Editing a nanobody against a DUF2019 domain-containing protein

The starting design is a nanobody of 116 residues, modelled against a helical surface of a DUF2019 domain-containing protein from Eubacteriales. All structures and changes in binding described here are computed, not measured.

Target sequence: MDGIQQIIQDFIEASIKQEEATLAGKHKVMNKRYSEIKDLTAKLRELGDNSLEVLIPLLSHENSYVRYNASFAIIPINPEKAKEVIKEISQQKSSIGFTAMMVLRELENGNLKLMHKFDIFG

Starting nanobody: EVQLVESGGGLVQAGGSLRLSCAASGSISNINFMGWYRQAPGKQRVVVASISTGGSPYYSNSVKGRFTISRDNAKNTVYLQMNSLKPEDTAVYYCWLLKDLKLPYWGQGTQVTVSS

Backbone model:
């Protein structure tokens, strides 16, 4: 309980700092924040895949990087919701919006095949 | 871990050409896209071009017809041939790579300066 709450806060903070690093042109820091988000997601998965449900409220967060990262984290439990959030973000005229558009194209053009290749689907 | 190494930036006069390279190494299986963003002083980072593993390119409208993206799959390297350069192309150019349908990895950037 306390640990899960801290993981959620750390997830949000890492996502916001990833955006800050991107805007500041500090790409090495951005890549580090990505690794932190992966580690936090893995900690939740150690408690069972249904523990990823604690991230679902983050799909409505005001920050697009928080929404994007949360959408990827919940793919194992709700891939259709994840794709819907990624589609919403892809409509933004921003770096994260273009990234989301490219990712969405890959999901739609080879969904089943690509999903089986990625470790996050199990 | 993915490492991206960019090269080929520099100073060039308007109308000139440059060729950027970006080599990927490390954990580079399942690459979906490689490409280039740029960031001019005081402006937001914008996409320039990308290319899928299958070779399908994408270009922003501002560079269509002047820039060509290509890749060498054996070397895991992407190239950006920039022709007919204009002062407004002045920016730091960033290589990026998307693998496993996750957020992209980014290079350190290479400066391109186009003088009048």
């Amino acid at each position: 309980m306390d640990g899960i709450q801290q993981i959620i806060q750390d997830f949000i903070e890492a996502s916001i700092k990833q955006e800050e690093a991107t805007l500041a042109g500090k790409h090495k820091v951005m890549n580090k924040r990505y690794s932190e988000i992966k580690d936090l997601t893995a900690k939740l998965r150690e408690l069972g895949d249904n523990s990823l449900e604690v991230l679902i409220p983050l799909l409505s967060h005001e920050n697009s990087y928080v929404r994007y990262n949360a959408s990827f984290a919940i793919i194992p439990i709700n891939p259709e919701k994840a794709k819907e959030v990624i589609k919403e973000i892809s409509q933004q005229k921003s770096s994260i919006g273009f990234t989301a558009m490219m990712v969405l194209r890959e999901l739609e053009n080879g969904n089943l095949k690509l999903m089986h290749k990625f470790d996050i689907f199990g | 871990e993915v490492q991206l190494v960019e090269s080929g930036g520099g100073l060039v006069q308007a109308g000139g050409s440059l060729r950027l390279s970006c080599a990927a190494s490390g954990s580079i299986s399942n690459i979906n896209f490689m490409g280039w963003y740029r960031q001019a002083p005081g402006k937001q980072r914008v996409v320039v071009a990308s290319i899928s593993t299958g070779g399908s390119p994408y270009y922003s409208n501002s560079v269509k017809g002047r820039f060509t993206i290509s890749r060498d799959n054996a070397k895991n390297t992407v190239y950006l041939q920039m022709n007919s350069l204009k002062p407004e192309d002045t920016a730091v150019y960033y290589c990026w790579l998307l693998k496993d349908l996750k957020l992209p990895y980014w290079g350190q950037g290479t400066q391109v300066t186009v003088s009048s």

Numbering runs sequentially along each chain, with no antibody scheme. The nanobody's Y37, V47, Y58 and W96 gather around target F98, while its F33 lies against target M102 and E106. In CDR3, L101 meets target F72, V103, E106, L114 and F118, and L103 meets target Q18, Y34, Y68 and I96. Every edit is made to the nanobody, on the best design so far, called the current lead.

1. What does K102F, an aromatic ring in place of a CDR3 lysine, do? Result: The variant performs about the same in silico and is set aside. Lysine rests against target Y34. Phenylalanine adds target Y68 and F72, with a backbone hydrogen bond to Y68, but the extra contact brings no clear advantage.

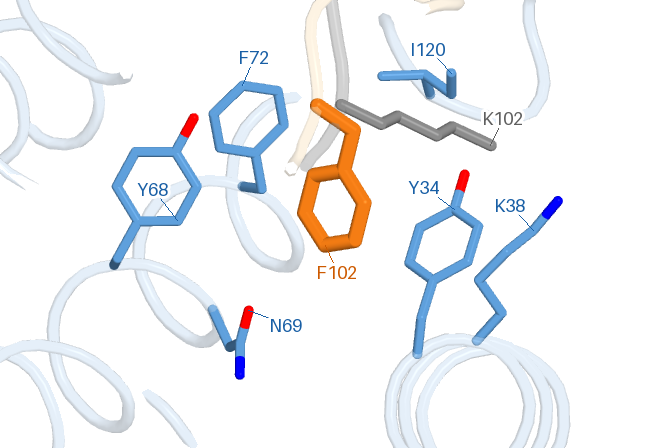
K102F near target Y34, Y68 and F72, with the old side chain gray, the new one orange and target residues blue. In every panel, a dashed line is a polar contact in that particular model; only those that persist from model to model count as bonds in the text.

2. What if K102G removes that side chain altogether? Result: Predicted binding is essentially unchanged, and lysine stays. The model cannot place the glycine with confidence, so its contacts are uncertain. The outcome suggests that lysine's contact with target Y34 contributes little.

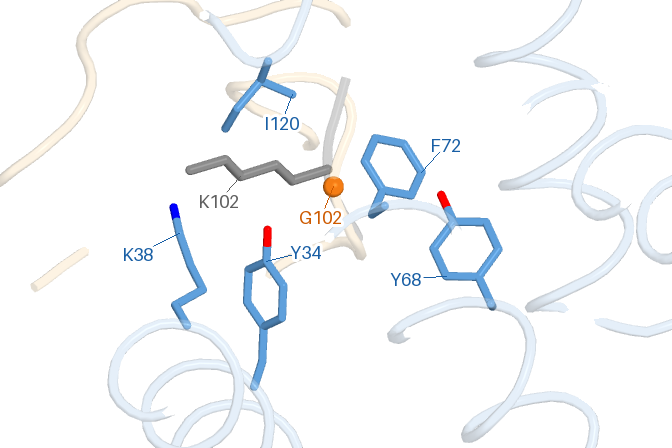
K102G with target Y34, K38, Y68 and F72.

3. How does P104N, further along CDR3, fare? Result: The modelled interface improves, and this variant becomes the current lead. Proline sits against target T99, whereas asparagine meets target M30 and Y34 and hydrogen-bonds to Y34. That bond, perhaps helped by a freer backbone, may outweigh the contacts lost between nanobody L101 and target E106 and between nanobody L103 and target Y68.

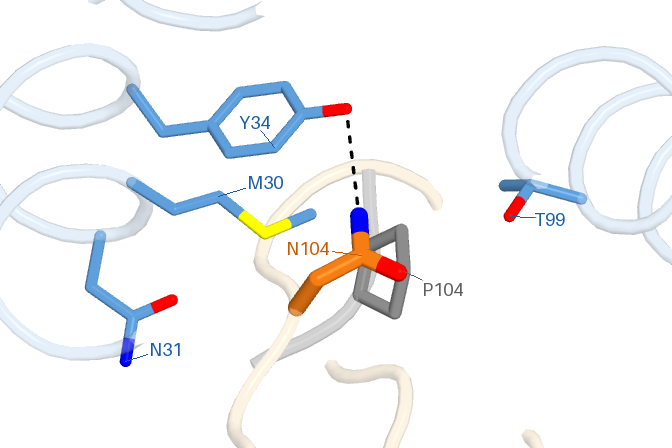
P104N among target M30, N31, Y34 and T99.

4. What comes of K102Q, which swaps a positive charge for a neutral amide? Result: It is predicted to bind more tightly and takes over as the current lead, retaining N104. Lysine by now only grazes target Y34, D119 and I120. Glutamine settles against target F72, and the nanobody's framework R45 gains a hydrogen bond to target H27. Phenylalanine also reached F72 without benefit, though in an earlier design, so that contact may not be the whole explanation.

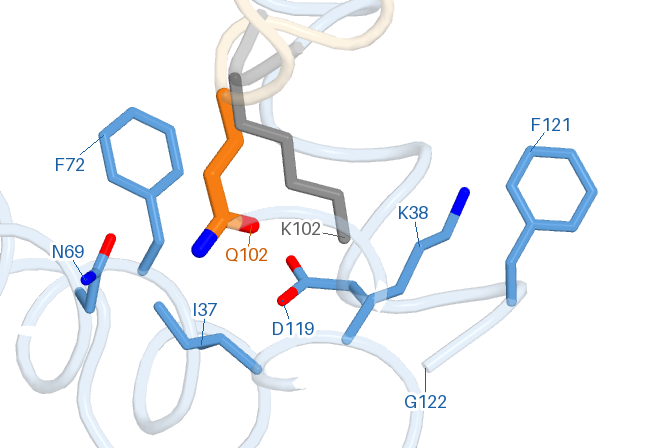
K102Q with target K38, N69, F72 and D119.

5. Does S52N, a larger polar residue in CDR2, change things? Result: The computed outcome is about level, so serine remains. Serine only brushes target E106, while asparagine hydrogen-bonds to it. The nanobody also repositions and its R45 loses the bond to target H27, which may offset the gain.

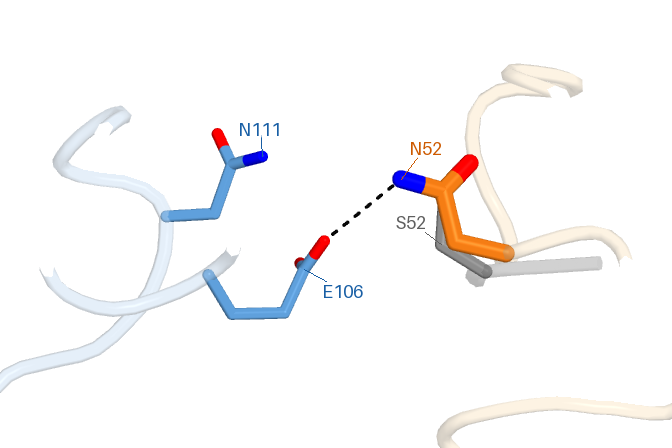
S52N beside target E106 and N111.

6. What is the effect of F33Y, adding a hydroxyl in CDR1? Result: Predicted binding holds steady, and the edit is not kept. Tyrosine preserves the contacts with target M102 and E106 and adds a hydrogen bond to E106. The nanobody moves, and its L101 gains target E106 but loses a backbone bond to target Y68, while its L98 leaves target T99. These changes may cancel.

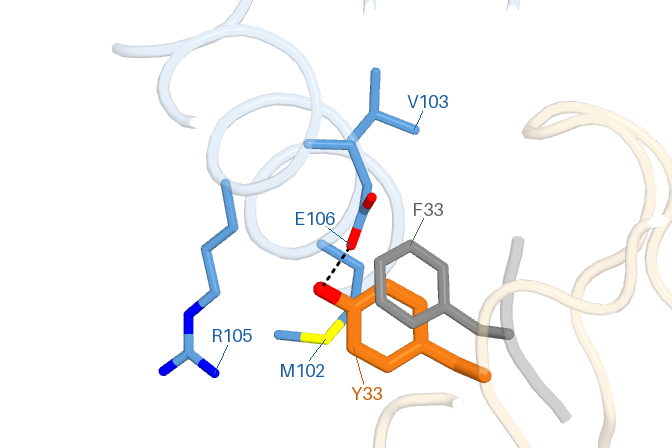
F33Y with target M102, V103, R105 and E106.

7. And F33N, which replaces the same ring with a small amide? Result: The variant matches the current lead in silico without replacing it. Asparagine keeps target M102 but gives up E106, and nanobody L101 loses its contact with target F118 and its backbone bond to target Y68. A ring at position 33 appears dispensable here.

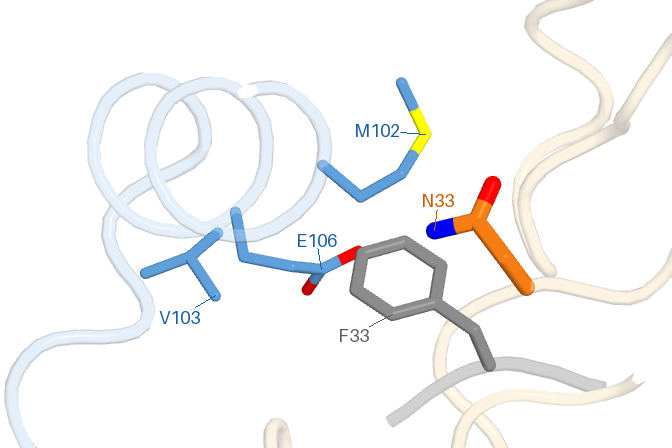
F33N near target M102, V103 and E106.

8. What follows when D100S removes a negative charge from CDR3? Result: The modelled interface is about as good as before, and aspartate stays. Its salt bridge with target K38 gives way to a glancing contact between serine and target D119, and nanobody R45 loses its bond to target H27. The salt bridge seems to be worth little, as is common for charge pairs exposed to water.

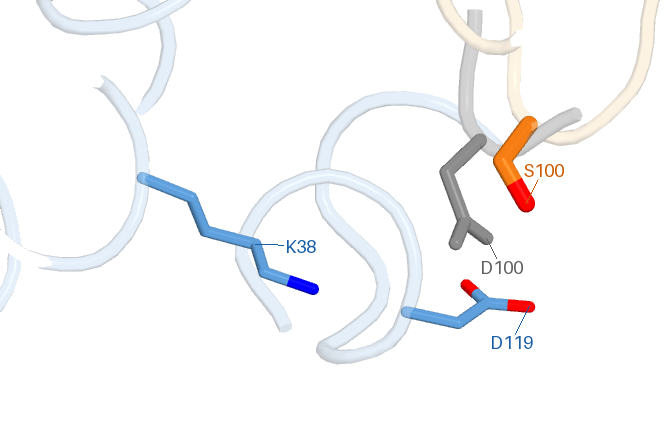
D100S with target K38 and D119.

9. How does L101D, putting an acid in place of a CDR3 leucine, compare? Result: It underperforms in silico and is dropped. Leucine lies against target F72, L114 and F118 and makes a backbone hydrogen bond to target Y68. Aspartate retains only L114, and the nanobody changes position. The likely reason is that a short, charged side chain covers this hydrophobic patch poorly and is costly to pull out of water.

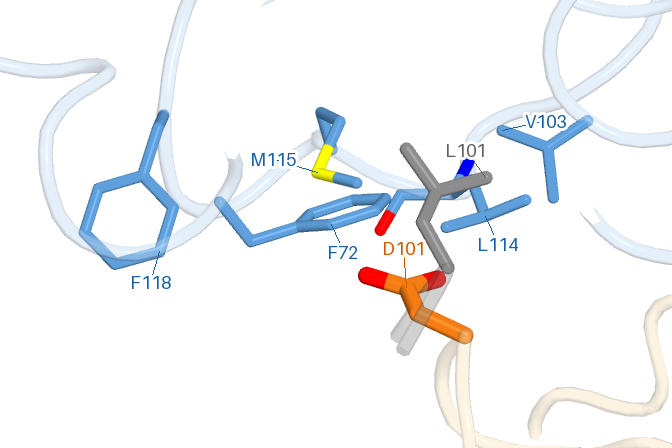
L101D among target F72, V103, L114 and F118.

10. What does S50P do in CDR2? Result: There is no clear change in predicted binding, so the current lead stands. Serine touches target F98, and proline reaches both F98 and M102. Nanobody W96 trades target F98 for M102 and nanobody Y58 gains a hydrogen bond to target E106, but the nanobody's R45 and L98 lose target H27 and T99 respectively. The rearrangement seems to balance out.

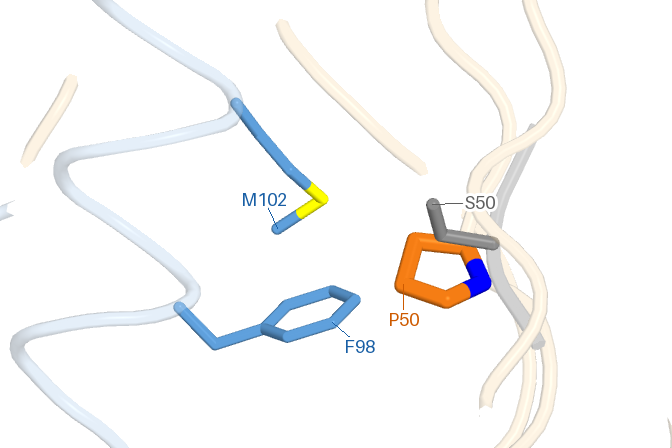
S50P beside target F98 and M102.

11. What about S50Y, an aromatic residue at the same position? Result: The modelled interface deteriorates sharply, and the edit is discarded. Tyrosine extends serine's contact with target F98 to M102. Nanobody W96 again moves from target F98 to M102, while the nanobody's Y58 and L98 lose target M101 and T99. Proline made similar contacts at no cost, so contacts alone do not explain the drop. The large ring may crowd a space that suits only small residues.

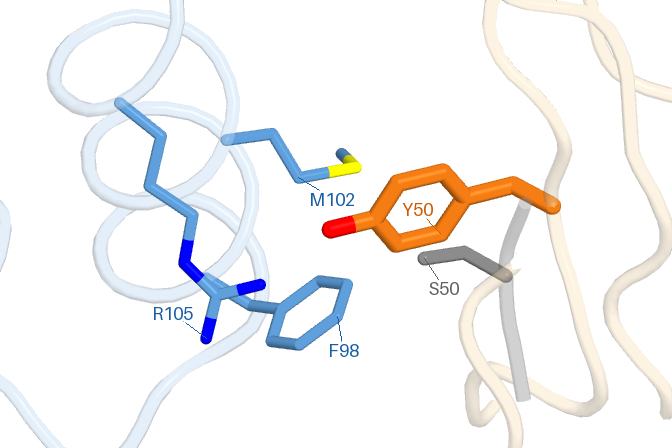
S50Y with target F98, M102 and R105.

12. Does N30S, a shorter side chain in CDR1, matter? Result: The two designs are comparable in silico, and asparagine is retained. It only skims target K117, and serine has no consistent contact with the target. This position appears peripheral.

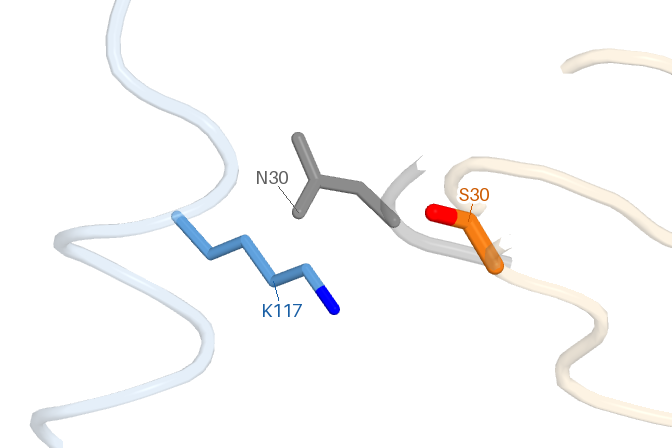
N30S near target K117.

13. What happens when Y58V shrinks an aromatic residue in CDR2? Result: Predicted binding stays much the same, and the edit is not adopted. Tyrosine touches target F98 and M101, while valine keeps only F98. Nanobody L101 also exchanges target F118 for L112. A smaller hydrophobic group seems sufficient beside F98 in this design.

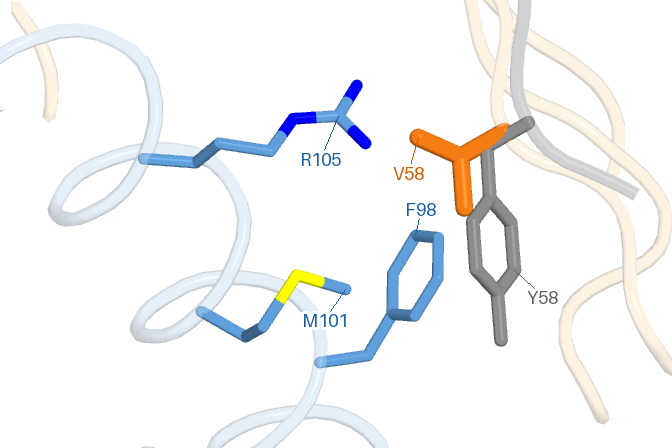
Y58V with target F98, M101 and R105.

14. How does N104F, exchanging the CDR3 amide for a ring, perform? Result: The variant is predicted to bind more weakly, so N104 stays. Asparagine's contacts with target M30 and Y34 disappear, including the hydrogen bond. Phenylalanine lies against target T99, which nanobody L98 no longer touches. Its side chain cannot supply the polar interaction that this site seems to favor.

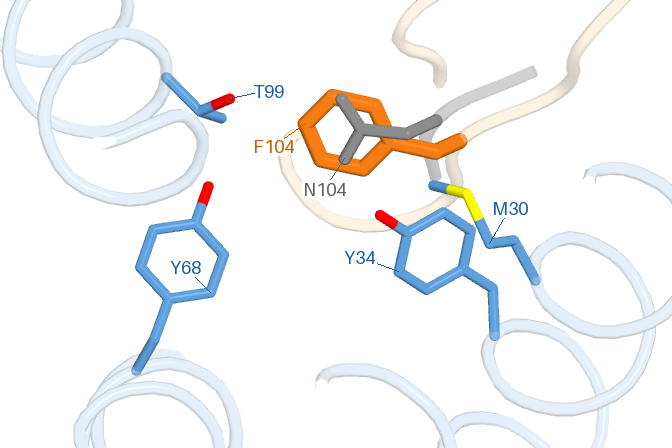
N104F among target M30, Y34, Y68 and T99.

15. What of N104R, with a long, positively charged side chain? Result: It underperforms the current lead in silico and is not carried forward. Arginine gives up target M30 and Y34 and makes only faint contact with target N31, Y65, I96 and T99. Being able to donate hydrogen bonds is apparently not enough, and asparagine's size or neutrality probably matters too.

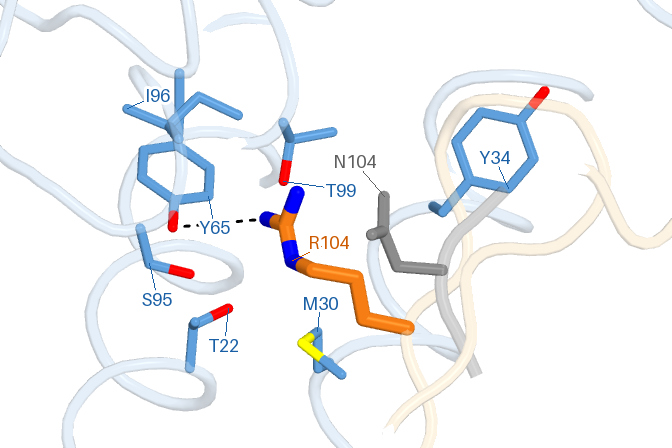
N104R with target M30, Y34, Y65, I96 and T99.

16. What does L103P, a proline in the middle of CDR3, bring? Result: The modelled interface deteriorates, and leucine is kept. Leucine rests on target Y34, whereas proline meets target Q18, Y65, Y68 and I96 as the nanobody reorients. Nanobody Q102 loses target F72, and the hydrogen bond to target H27 passes from nanobody R45 to the backbone of W106. Despite its wider contacts, proline may constrain the loop in a less suitable shape.

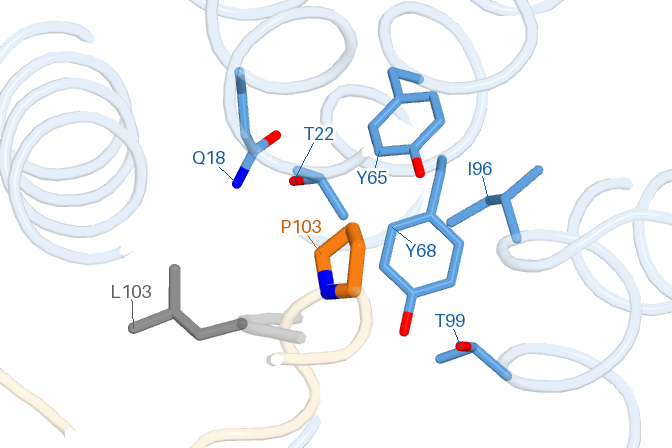
L103P, with the old nanobody laid onto the new pose, near target Q18, Y65, Y68 and I96.

17. How does L101F, from an aliphatic to an aromatic side chain in CDR3, turn out? Result: It outperforms the current lead in silico by a wide margin and replaces it. Phenylalanine keeps target F72 and the backbone bond to target Y68, and trades L114 and F118 for V103 and E106. The nanobody resettles, with its P57 and Q102 gaining backbone hydrogen bonds to target R105 and Q18, and its E1 reaching target K28. Its R45 loses the bond to target H27, and its W106 loses side contact with target H27 and M30. A broad nonpolar ring plausibly suits the patch where aspartate fared poorly, though the new placement may supply part of the gain.

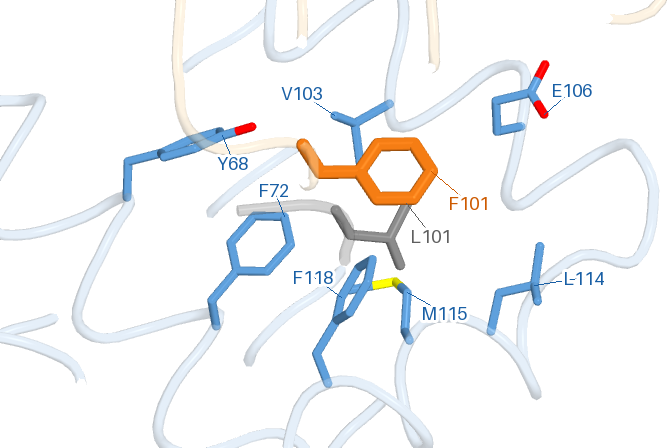
L101F among target Y68, F72, V103, E106, L114 and F118.

18. What does L98V, shortening a hydrophobic residue in CDR3, change? Result: Predicted binding is about equal, and leucine stays. Both side chains touch target T99, and nanobody F33 picks up target V103. Either size seems adequate here.

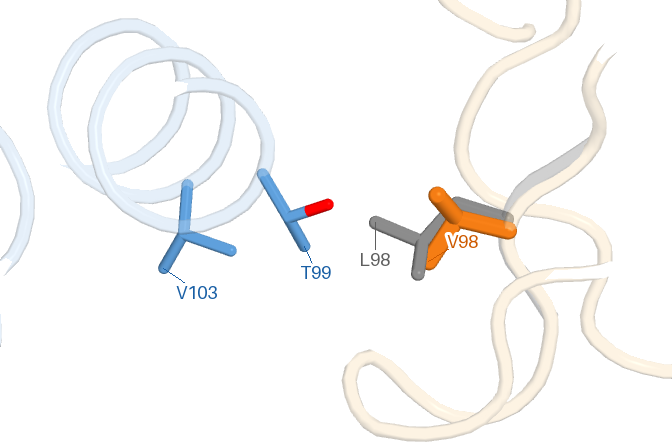
L98V beside target T99 and V103.

The best design overall is variant 17, which carries P104N, K102Q and L101F. It is predicted to bind far more tightly than the starting nanobody, and its interface is modelled with confidence.

Final nanobody: EVQLVESGGGLVQAGGSLRLSCAASGSISNINFMGWYRQAPGKQRVVVASISTGGSPYYSNSVKGRFTISRDNAKNTVYLQMNSLKPEDTAVYYCWLLKDFQLNYWGQGTQVTVSS

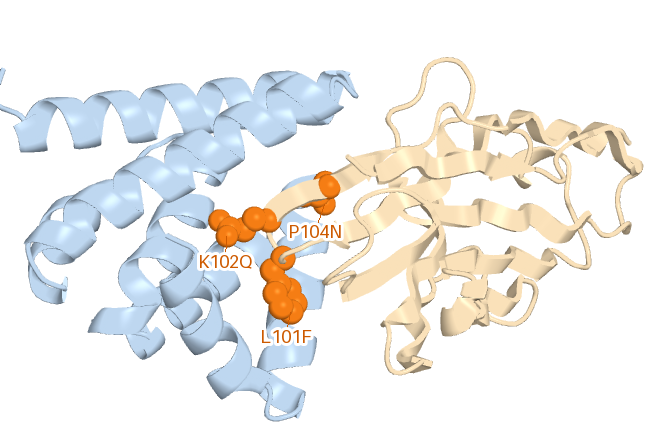
The final complex, with the target pale blue, the nanobody pale orange and the side chains that differ from the start as orange spheres.

For this target, the predictions favor a hydrophobic residue followed by neutral polar partners in CDR3. Nanobody position 101 does best with phenylalanine against target F72, V103 and E106. Position 102 favors glutamine, which in the final model lies against target Y34, Y68 and F72 and hydrogen-bonds to Y34 and N69. Leucine at 103 covers target M30 and Y34. Position 104 favors asparagine, although its hydrogen-bond partner moves from target Y34 to T99 by the final model.

Target F98 forms another center of contact, surrounded by the nanobody's Y37, V47, S50, Y58 and W96. There the predictions favor keeping position 50 small, while Y37, V47 and W96 remain untested. The substitutions tried at nanobody positions 30, 33, 52, 58, 98 and 100 make little computed difference, even those that add a hydrogen bond to target E106. The models argue against an acid at 101, proline at 103, a bulky or charged residue at 104 and, most strongly, a large ring at 50.